The nanobody in this study covered a patch of the quinol monooxygenase YgiN from Bacteroidota made up of a helical face, the loop that follows it and a short stretch of strand. All structures and outcomes here were computed, not measured.

Target, possibly one domain of the protein: MHIYLTAFIKAAPGKEAALKDFLLNMVSESKKEAACLRYDLQEEVGQPGSFIFHELWESEEGLTAHNSTPHIKAFAAEAPNLLGAPVQIIKGHLVTK

Starting nanobody: DVQLVESGGGSVQAGGSLRLSCAASGRTFILNAMAWFRQAPGKEREFVVAINLQNGITSYADSVKGRFTISVDNAKDTVYLQMNSLKPEDTAVYYCAAGLFYDIPPEDYDYWGLGTQVTVSS

The two are predicted to dock like this:
Amino acid sequence: MHIYLTAFIKAAPGKEAALKDFLLNMVSESKKEAACLRYDLQEEVGQPGSFIFHELWESEEGLTAHNSTPHIKAFAAEAPNLLGAPVQIIKGHLVTK
Amino acid sequence: DVQLVESGGGSVQAGGSLRLSCAASGRTFILNAMAWFRQAPGKEREFVVAINLQNGITSYADSVKGRFTISVDNAKDTVYLQMNSLKPEDTAVYYCAAGLFYDIPPEDYDYWGLGTQVTVSS
């Protein structure tokens, strides 16, 4: 069953550009994962440093494997320096047909 | 960085209670999950309980459901584990863990404490 995931990531003050660069690299690496069907990064209009991920994963197993990859581990290591708020994650199932 | 320090371990008779604390320090505002694990001598570390810091939803191992309760202070930098109706098989070192994500595999938590010993005698 496909997993839809939306994540909100907010930069610490003064870290907006650094976080954006980090997240763009994370997009590039995540798209190499076979289970990754979508990995779109947006920045909120009028809110520099407030980012939104729209992700689609082939399976829960694929998403679990993604969370253990070197690029996600690298993000976890840098998060104390880059983030101004906890990452917010919402997992959903498609209800439209 | 984030540091976790457990306290409240000790010895208790079977049927007794203990309350563990885990104090988080550093950049704790980034945390989304906190959990307790335990490891008995010669065994693999096992999951006990986790809490999603955003919405308070908890997940318990079957072996502790109804006996253990996790809670968090208002500042979300101290987690408690109330352990009631303790059994000798609950004897272990109890580790506090914390993570940036609340739906990661239990073994992939980002921060770990050094542990506190709980001994339950029959």
């Amino acid at each position: 069953m496909h997993i839809y995931l939306t994540a909100f990531i907010k930069a610490a003050p003064g870290k907006e550009a650094a976080l954006k660069d980090f997240l763009l690299n994370m997009v590039s690496e995540s798209k190499k994962e076979a289970a990754c069907l979508r990995y779109d990064l947006q920045e909120e209009v009028g809110q520099p440093g407030s980012f939104i991920f729209h992700e689609l994963w082939e399976s829960e197993e694929g998403l679990t494997a993604h969370n253990s990859t070197p690029h996600i581990k690298a993000f976890a290591a840098e998060a104390p320096n880059l983030l101004g708020a906890p990452v917010q994650i919402i997992k959903g199932h498609l209800v439209t047909k | 960085d984030v540091q976790l320090v457990e306290s409240g371990g000790g010895s208790v008779q079977a049927g007794g209670s203990l309350r563990l604390s885990c104090a988080a320090s550093g950049r704790t505002f980034i945390l989304n999950a906190m959990a307790w694990f335990r490891q008995a001598p010669g065994k693999e570390r096992e999951f006990v309980v986790a809490i999603n810091l955003q919405n308070g939803i908890t997940s318990y191992a079957d072996s502790v459901k109804g006996r253990f309760t996790i809670s968090v202070d208002n500042a979300k930098d101290t987690v408690y584990l109330q352990m009631n109706s303790l059994k000798p098989e609950d004897t272990a070192v109890y580790y506090c863990a914390a993570g940036l994500f609340y739906d990661i595999p239990p073994e992939d938590y980002d921060y770990w404490g050094l542990g506190t010993q709980v001994t339950v005698s029959s």

Numbering runs sequentially along each chain, without an antibody scheme. Each round changed the nanobody and was judged against the working design, the best so far.

## Round 1: Arg27 and Ile30

Glutamate went in place of Arg27 and lysine in place of Ile30, both in CDR1. The arginine had hydrogen-bonded to the backbone of target Pro80, and the isoleucine had rested on target Ala79 and Pro80. The modelled interface deteriorated, and no reliable pose emerged. Charged replacements may suit this nonpolar patch poorly, though neither was tested alone.

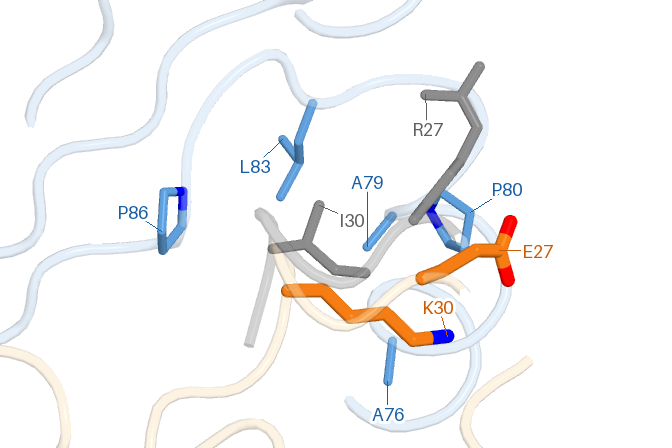
Glu27 and Lys30 near target Ala79 and Pro80, with old side chains gray, new ones orange and target residues blue. In every panel, a dashed line is a polar contact in that particular model; the discussion ignores those that don't recur across predictions.

## Round 2: Ile104 and Pro106

CDR3 received tyrosine in place of Ile104, which had touched target Asn67, and arginine in place of Pro106, which had no lasting contact. The modelled interface improved, and both changes entered the working design. Neither new residue held the target steadily, but the nanobody's Phe101 gained contact with target Ile72, suggesting that the loop had settled differently.

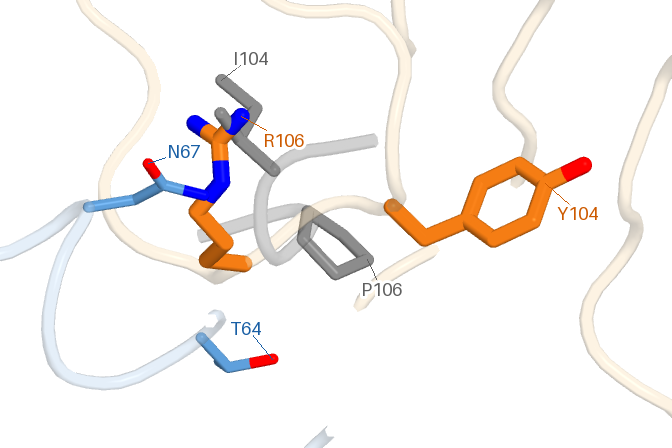
Tyr104 and Arg106, with target Thr64 and Asn67.

## Round 3: Phe101

This round put tyrosine in place of Phe101, a CDR3 ring lying against target Ile72, Phe75 and Ile89. The modelled interface deteriorated sharply, leaving the binding position uncertain. The added hydroxyl probably lacked room or a partner in these hydrophobic surroundings.

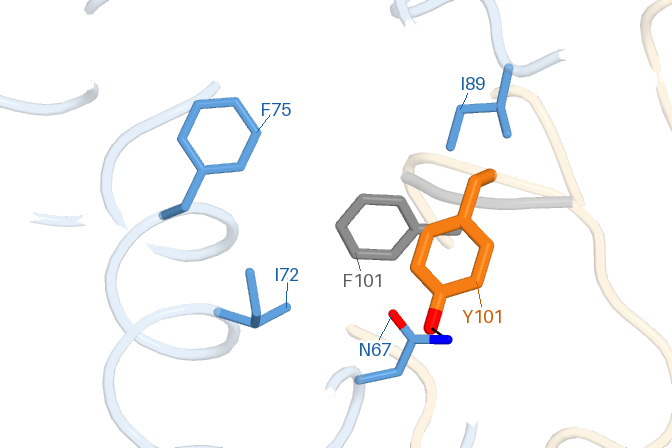
Tyrosine at 101, with target Ile72, Phe75 and Ile89.

## Round 4: Asp110

Asp110 of CDR3 had touched target Ala76, and tryptophan took its place. The result was a deterioration of the modelled interface. The indole reached target Ala77, but the nanobody's Leu100 left target Phe75 and its Asp108 lost a hydrogen bond to target Ser68. The bulky ring may have displaced the loop.

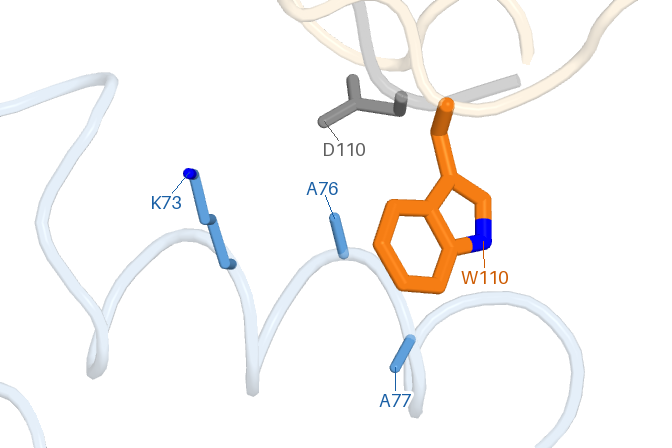
Tryptophan at 110, with target Lys73, Ala76 and Ala77.

## Round 5: Phe29

Aspartate was tried in place of Phe29, which had linked CDR1 to target Gly84 and Ala85. The modelled interface held about level, and phenylalanine stayed. The aspartate only grazed target Gly84 and Pro86, and the nanobody's Tyr102 left target Ile89. The ring at 29 apparently contributed little.

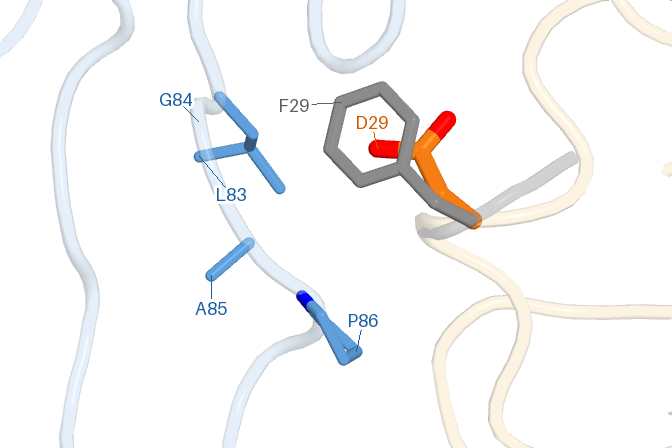
Aspartate at 29 beside target Gly84, Ala85 and Pro86.

## Round 6: Asp110 and Tyr111

Glycine in place of Asp110 came with valine in place of Tyr111. The aspartate had touched target Ala76, and the tyrosine had hydrogen-bonded to that residue's backbone. With this pair, the modelled interface deteriorated. Neither replacement kept a lasting contact, and the nanobody's Phe101 slipped off target Phe75. Shortening both side chains probably removed support along the helix.

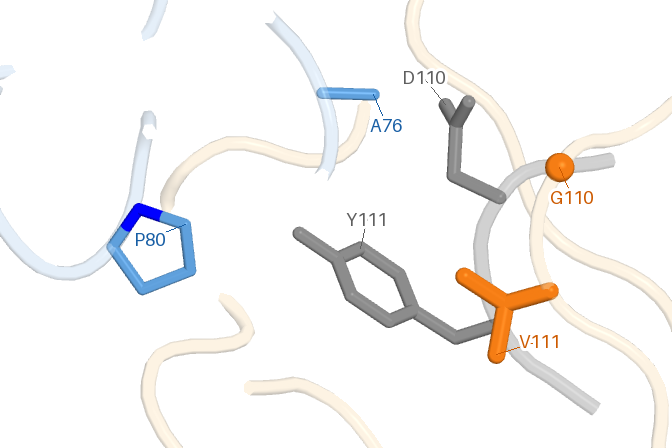
Gly110 and Val111, with target Ala76 and Pro80.

## Round 7: Leu100

The change was asparagine in place of Leu100, a CDR3 residue nestled against target Phe75, Ala76 and Ala79. A large deterioration of the modelled interface followed, with no dependable pose. Asparagine is close to leucine in size, so burying its polar amide was the likely cost.

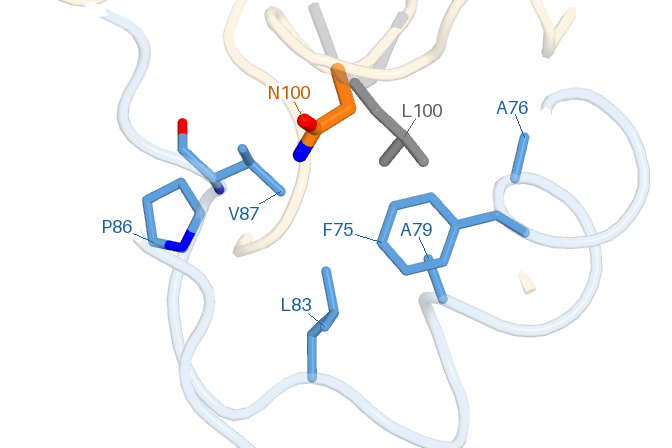
Asparagine at 100, laid onto the earlier pose, with target Phe75, Ala76 and Ala79.

## Round 8: Phe29

Glycine was put in place of Phe29, removing the side chain that had met target Gly84 and Ala85. The modelled interface deteriorated. Glycine merely brushed target Ala85 and Pro86, although the nanobody's Asp108 and Asp110 gained polar contacts with target Lys73. Since aspartate had been tolerated, extra flexibility in CDR1 seemed a likelier cause than the missing ring.

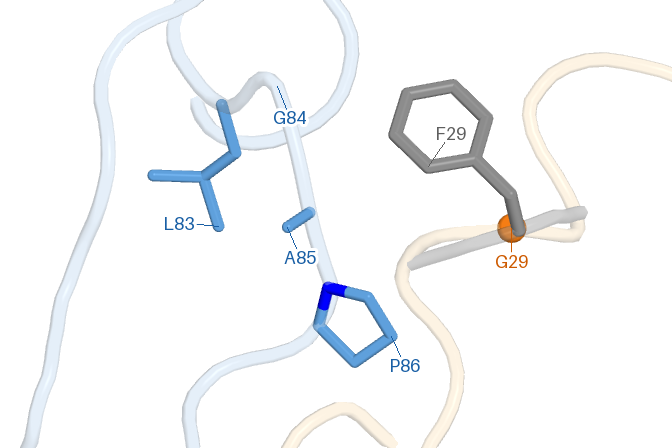
Glycine at 29 beside target Gly84, Ala85 and Pro86.

## Round 9: Gln54

In CDR2, methionine went in place of Gln54, which had no persistent contact in the working design. The modelled interface was essentially unchanged, so glutamine remained. Methionine found no partner either, which probably explained the small effect, though the nanobody's Asp108 lost its hydrogen bond to target Ser68.

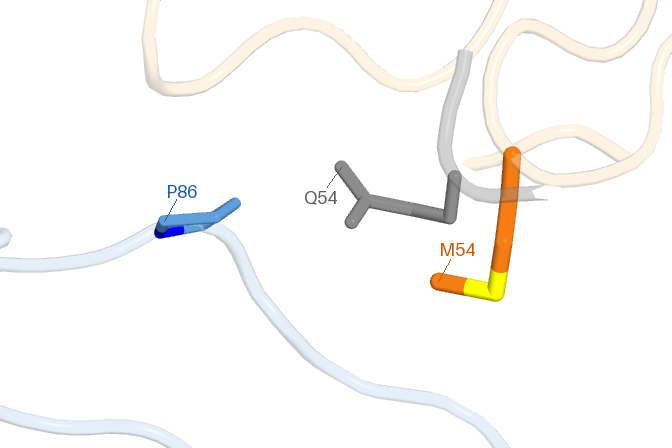
Methionine at 54, with target Pro86.

## Round 10: Phe101

Methionine was tested in place of Phe101, the ring that met target Ile72, Phe75 and Ile89. Here the modelled interface deteriorated. Of those partners, methionine kept only Phe75. Hydrophobicity alone appeared insufficient, as a slim, flexible chain could not span the same surface.

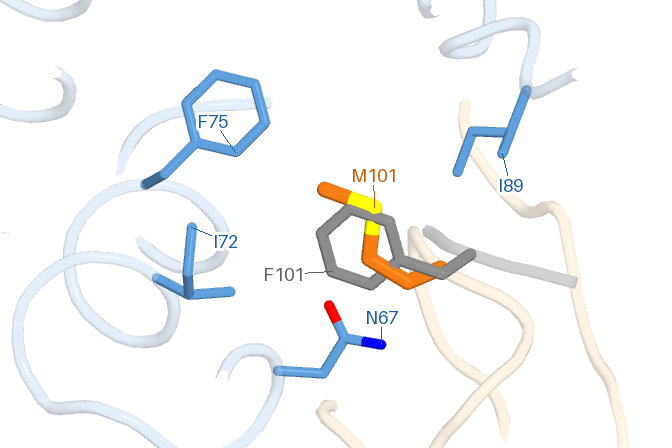
Methionine at 101, with target Ile72, Phe75 and Ile89.

## Round 11: Leu100

Tryptophan went in place of Leu100, whose target partners were Phe75, Ala76 and Ala79. The swap made the modelled interface deteriorate. Tryptophan traded target Ala79 for Val87, while the nanobody's Ile30, Phe101 and Asp110 lost their hold on target Ala79, Phe75 and Ala76, respectively. An oversized side chain seemed to crowd out its neighbours.

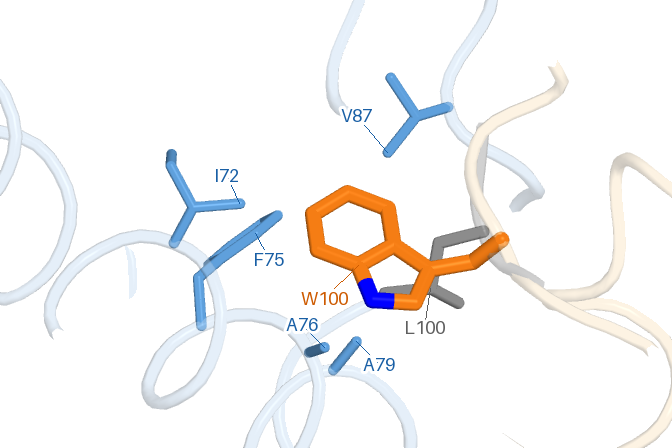
Tryptophan at 100, with target Phe75, Ala76, Ala79 and Val87.

## Round 12: Phe101

Asparagine in place of Phe101 put a small amide where the ring had contacted target Ile72, Phe75 and Ile89. The modelled interface deteriorated greatly, and the nanobody could not be placed with confidence. Taken with tyrosine and methionine, this suggested a need for both a ring's breadth and a wholly nonpolar side chain.

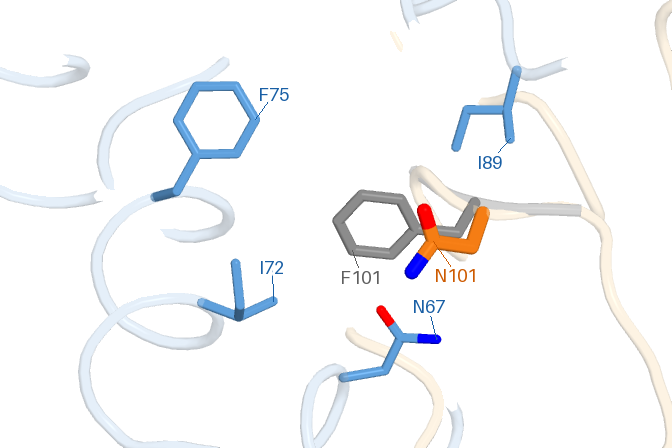
Asparagine at 101, with target Ile72, Phe75 and Ile89.

## Round 13: Asp108

CDR3 took isoleucine in place of Asp108, which had formed a hydrogen bond with target Ser68 and a salt bridge with target Lys73. The modelled interface improved greatly, and Ile108 joined the working design.

Isoleucine lay against target Thr64 and Asn67, and its backbone hydrogen-bonded to target Lys73. The nanobody's Gln54 gained a hydrogen bond to the backbone of target Ile89, and its Asp103 one to target Thr64. Meanwhile its Leu100, Phe101 and Tyr102 left target Ala79, Phe75 and Ile89, respectively. Exposed salt bridges compete with water and often contribute little, so trading this one for packing may have allowed a better overall fit.

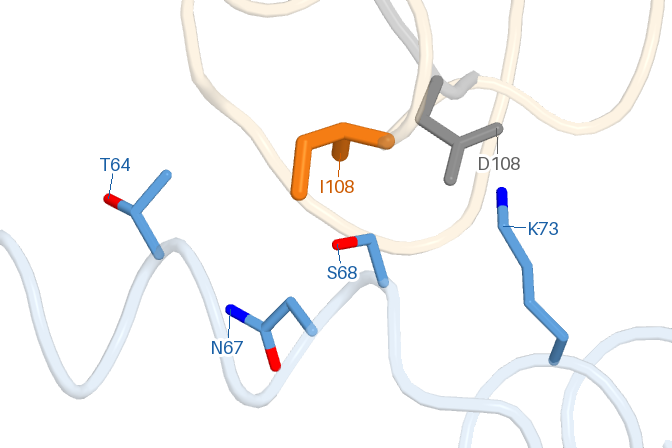
Isoleucine at 108, with target Thr64, Asn67, Ser68 and Lys73.

## Round 14: Asn32 and Pro105

Phenylalanine went in place of Asn32 in CDR1, and tyrosine in place of Pro105 in CDR3. The asparagine had hydrogen-bonded to the backbone of target Val87, and the proline had leaned on target Thr64. The modelled interface deteriorated severely, and no trustworthy pose remained. The lost hydrogen bond, a looser loop or added bulk could each have been responsible.

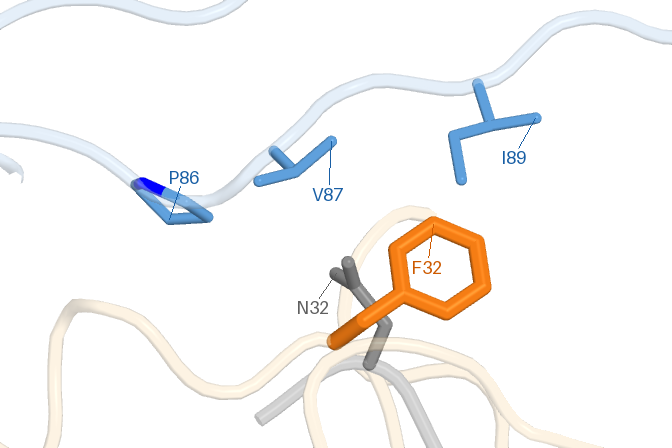
Phenylalanine at 32, with target Pro86, Val87 and Ile89.

## Round 15: Ile57

Serine was placed at CDR2 position 57 instead of isoleucine, which had no steady hold on the target. The modelled interface deteriorated by a wide margin. Serine also stayed clear, yet the hydrogen bonds gained by the nanobody's Gln54 and Asp103 disappeared. Its Phe101 shifted from target Asn67 to Phe75, and its Leu100 regained target Ala79. Ile57 may have supported the binding loops indirectly.

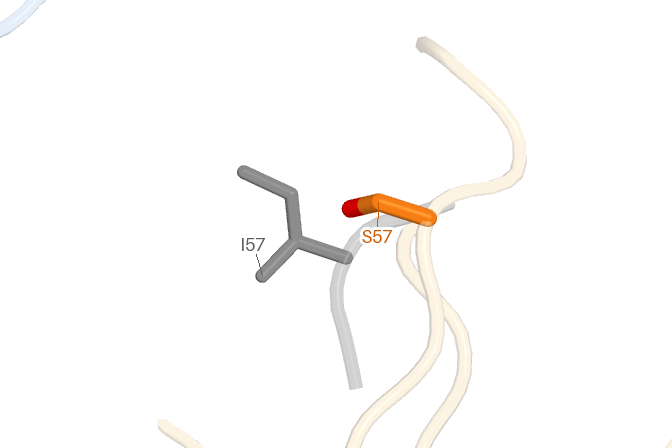
Serine at 57, with no target residue close enough to draw.

## Round 16: Leu100 and Tyr109

Tyrosine in place of Leu100 was paired with glutamine in place of Tyr109. The leucine had sat on target Phe75 and Ala76, while the old tyrosine had just skimmed target Lys73. A steep deterioration of the modelled interface left the pose unresolved. Trouble at 100 would fit the earlier polar and bulky replacements, but Gln109 could also have contributed.

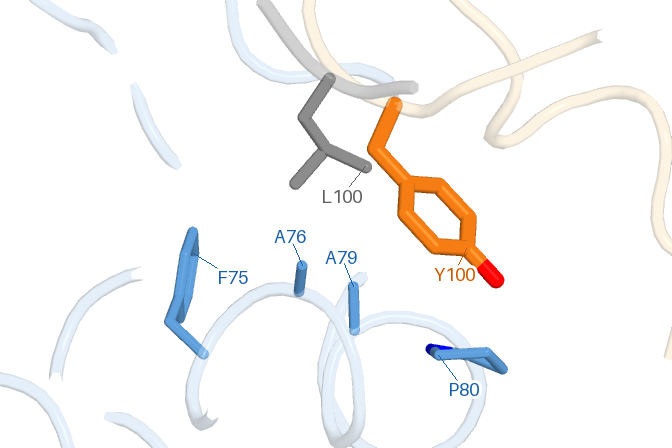
Tyrosine at 100, with target Phe75, Ala76 and Ala79.

## Round 17: Tyr104

Arginine was tried in place of Tyr104, which lacked a stable target contact. The modelled interface improved, and the change was kept. Arginine made no lasting contact either, so the contacts did not explain the gain.

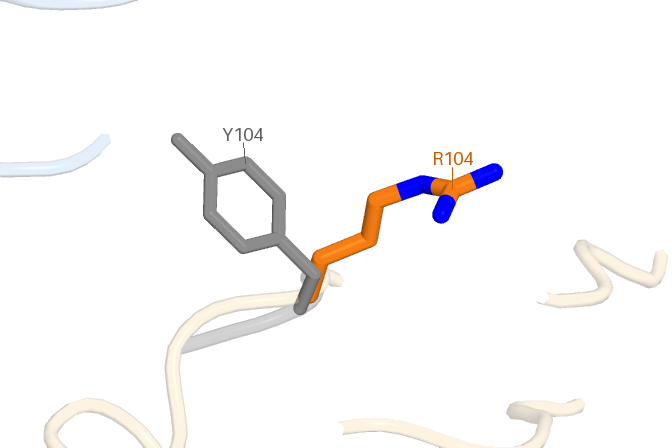
Arginine at 104, with no target residue close enough to draw.

## What the target favored

The best design carried Arg104, Arg106 and Ile108. Its modelled interface was confidently placed and greatly improved over the start.

Final nanobody: DVQLVESGGGSVQAGGSLRLSCAASGRTFILNAMAWFRQAPGKEREFVVAINLQNGITSYADSVKGRFTISVDNAKDTVYLQMNSLKPEDTAVYYCAAGLFYDRPREIYDYWGLGTQVTVSS

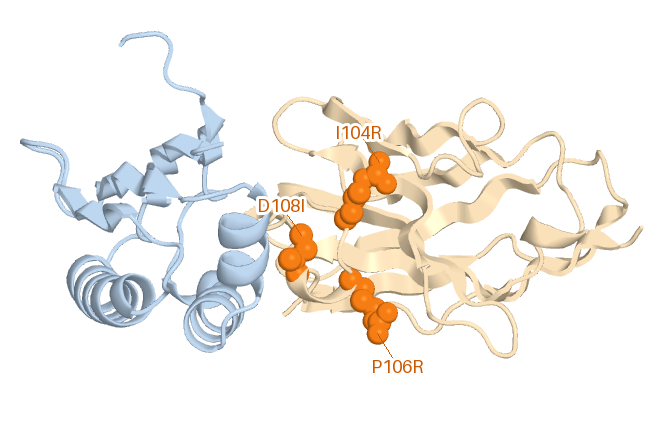
The final complex, with the target pale blue, the nanobody pale orange and the changed side chains as orange spheres.

The predictions favored a closely fitted hydrophobic centre in CDR3: leucine at 100 against target Phe75 and Ala76, and phenylalanine at 101 against target Asn67, Ile72 and Ile89. At 108 they strongly preferred isoleucine, against target Asn67, to aspartate. Around this centre, the nanobody's Arg27, Asn32 and Gln54 hydrogen-bonded to the target backbone, its Asp103 bonded to target Thr64, and its Asp110 paired with target Lys73, although the separate worth of these bonds was not established.

Away from direct contact, the predictions favored arginine at 104 and keeping isoleucine at 57. They argued against polar groups at 100 or 101, tryptophan at 100 or 110, methionine at 101 and glycine at 29.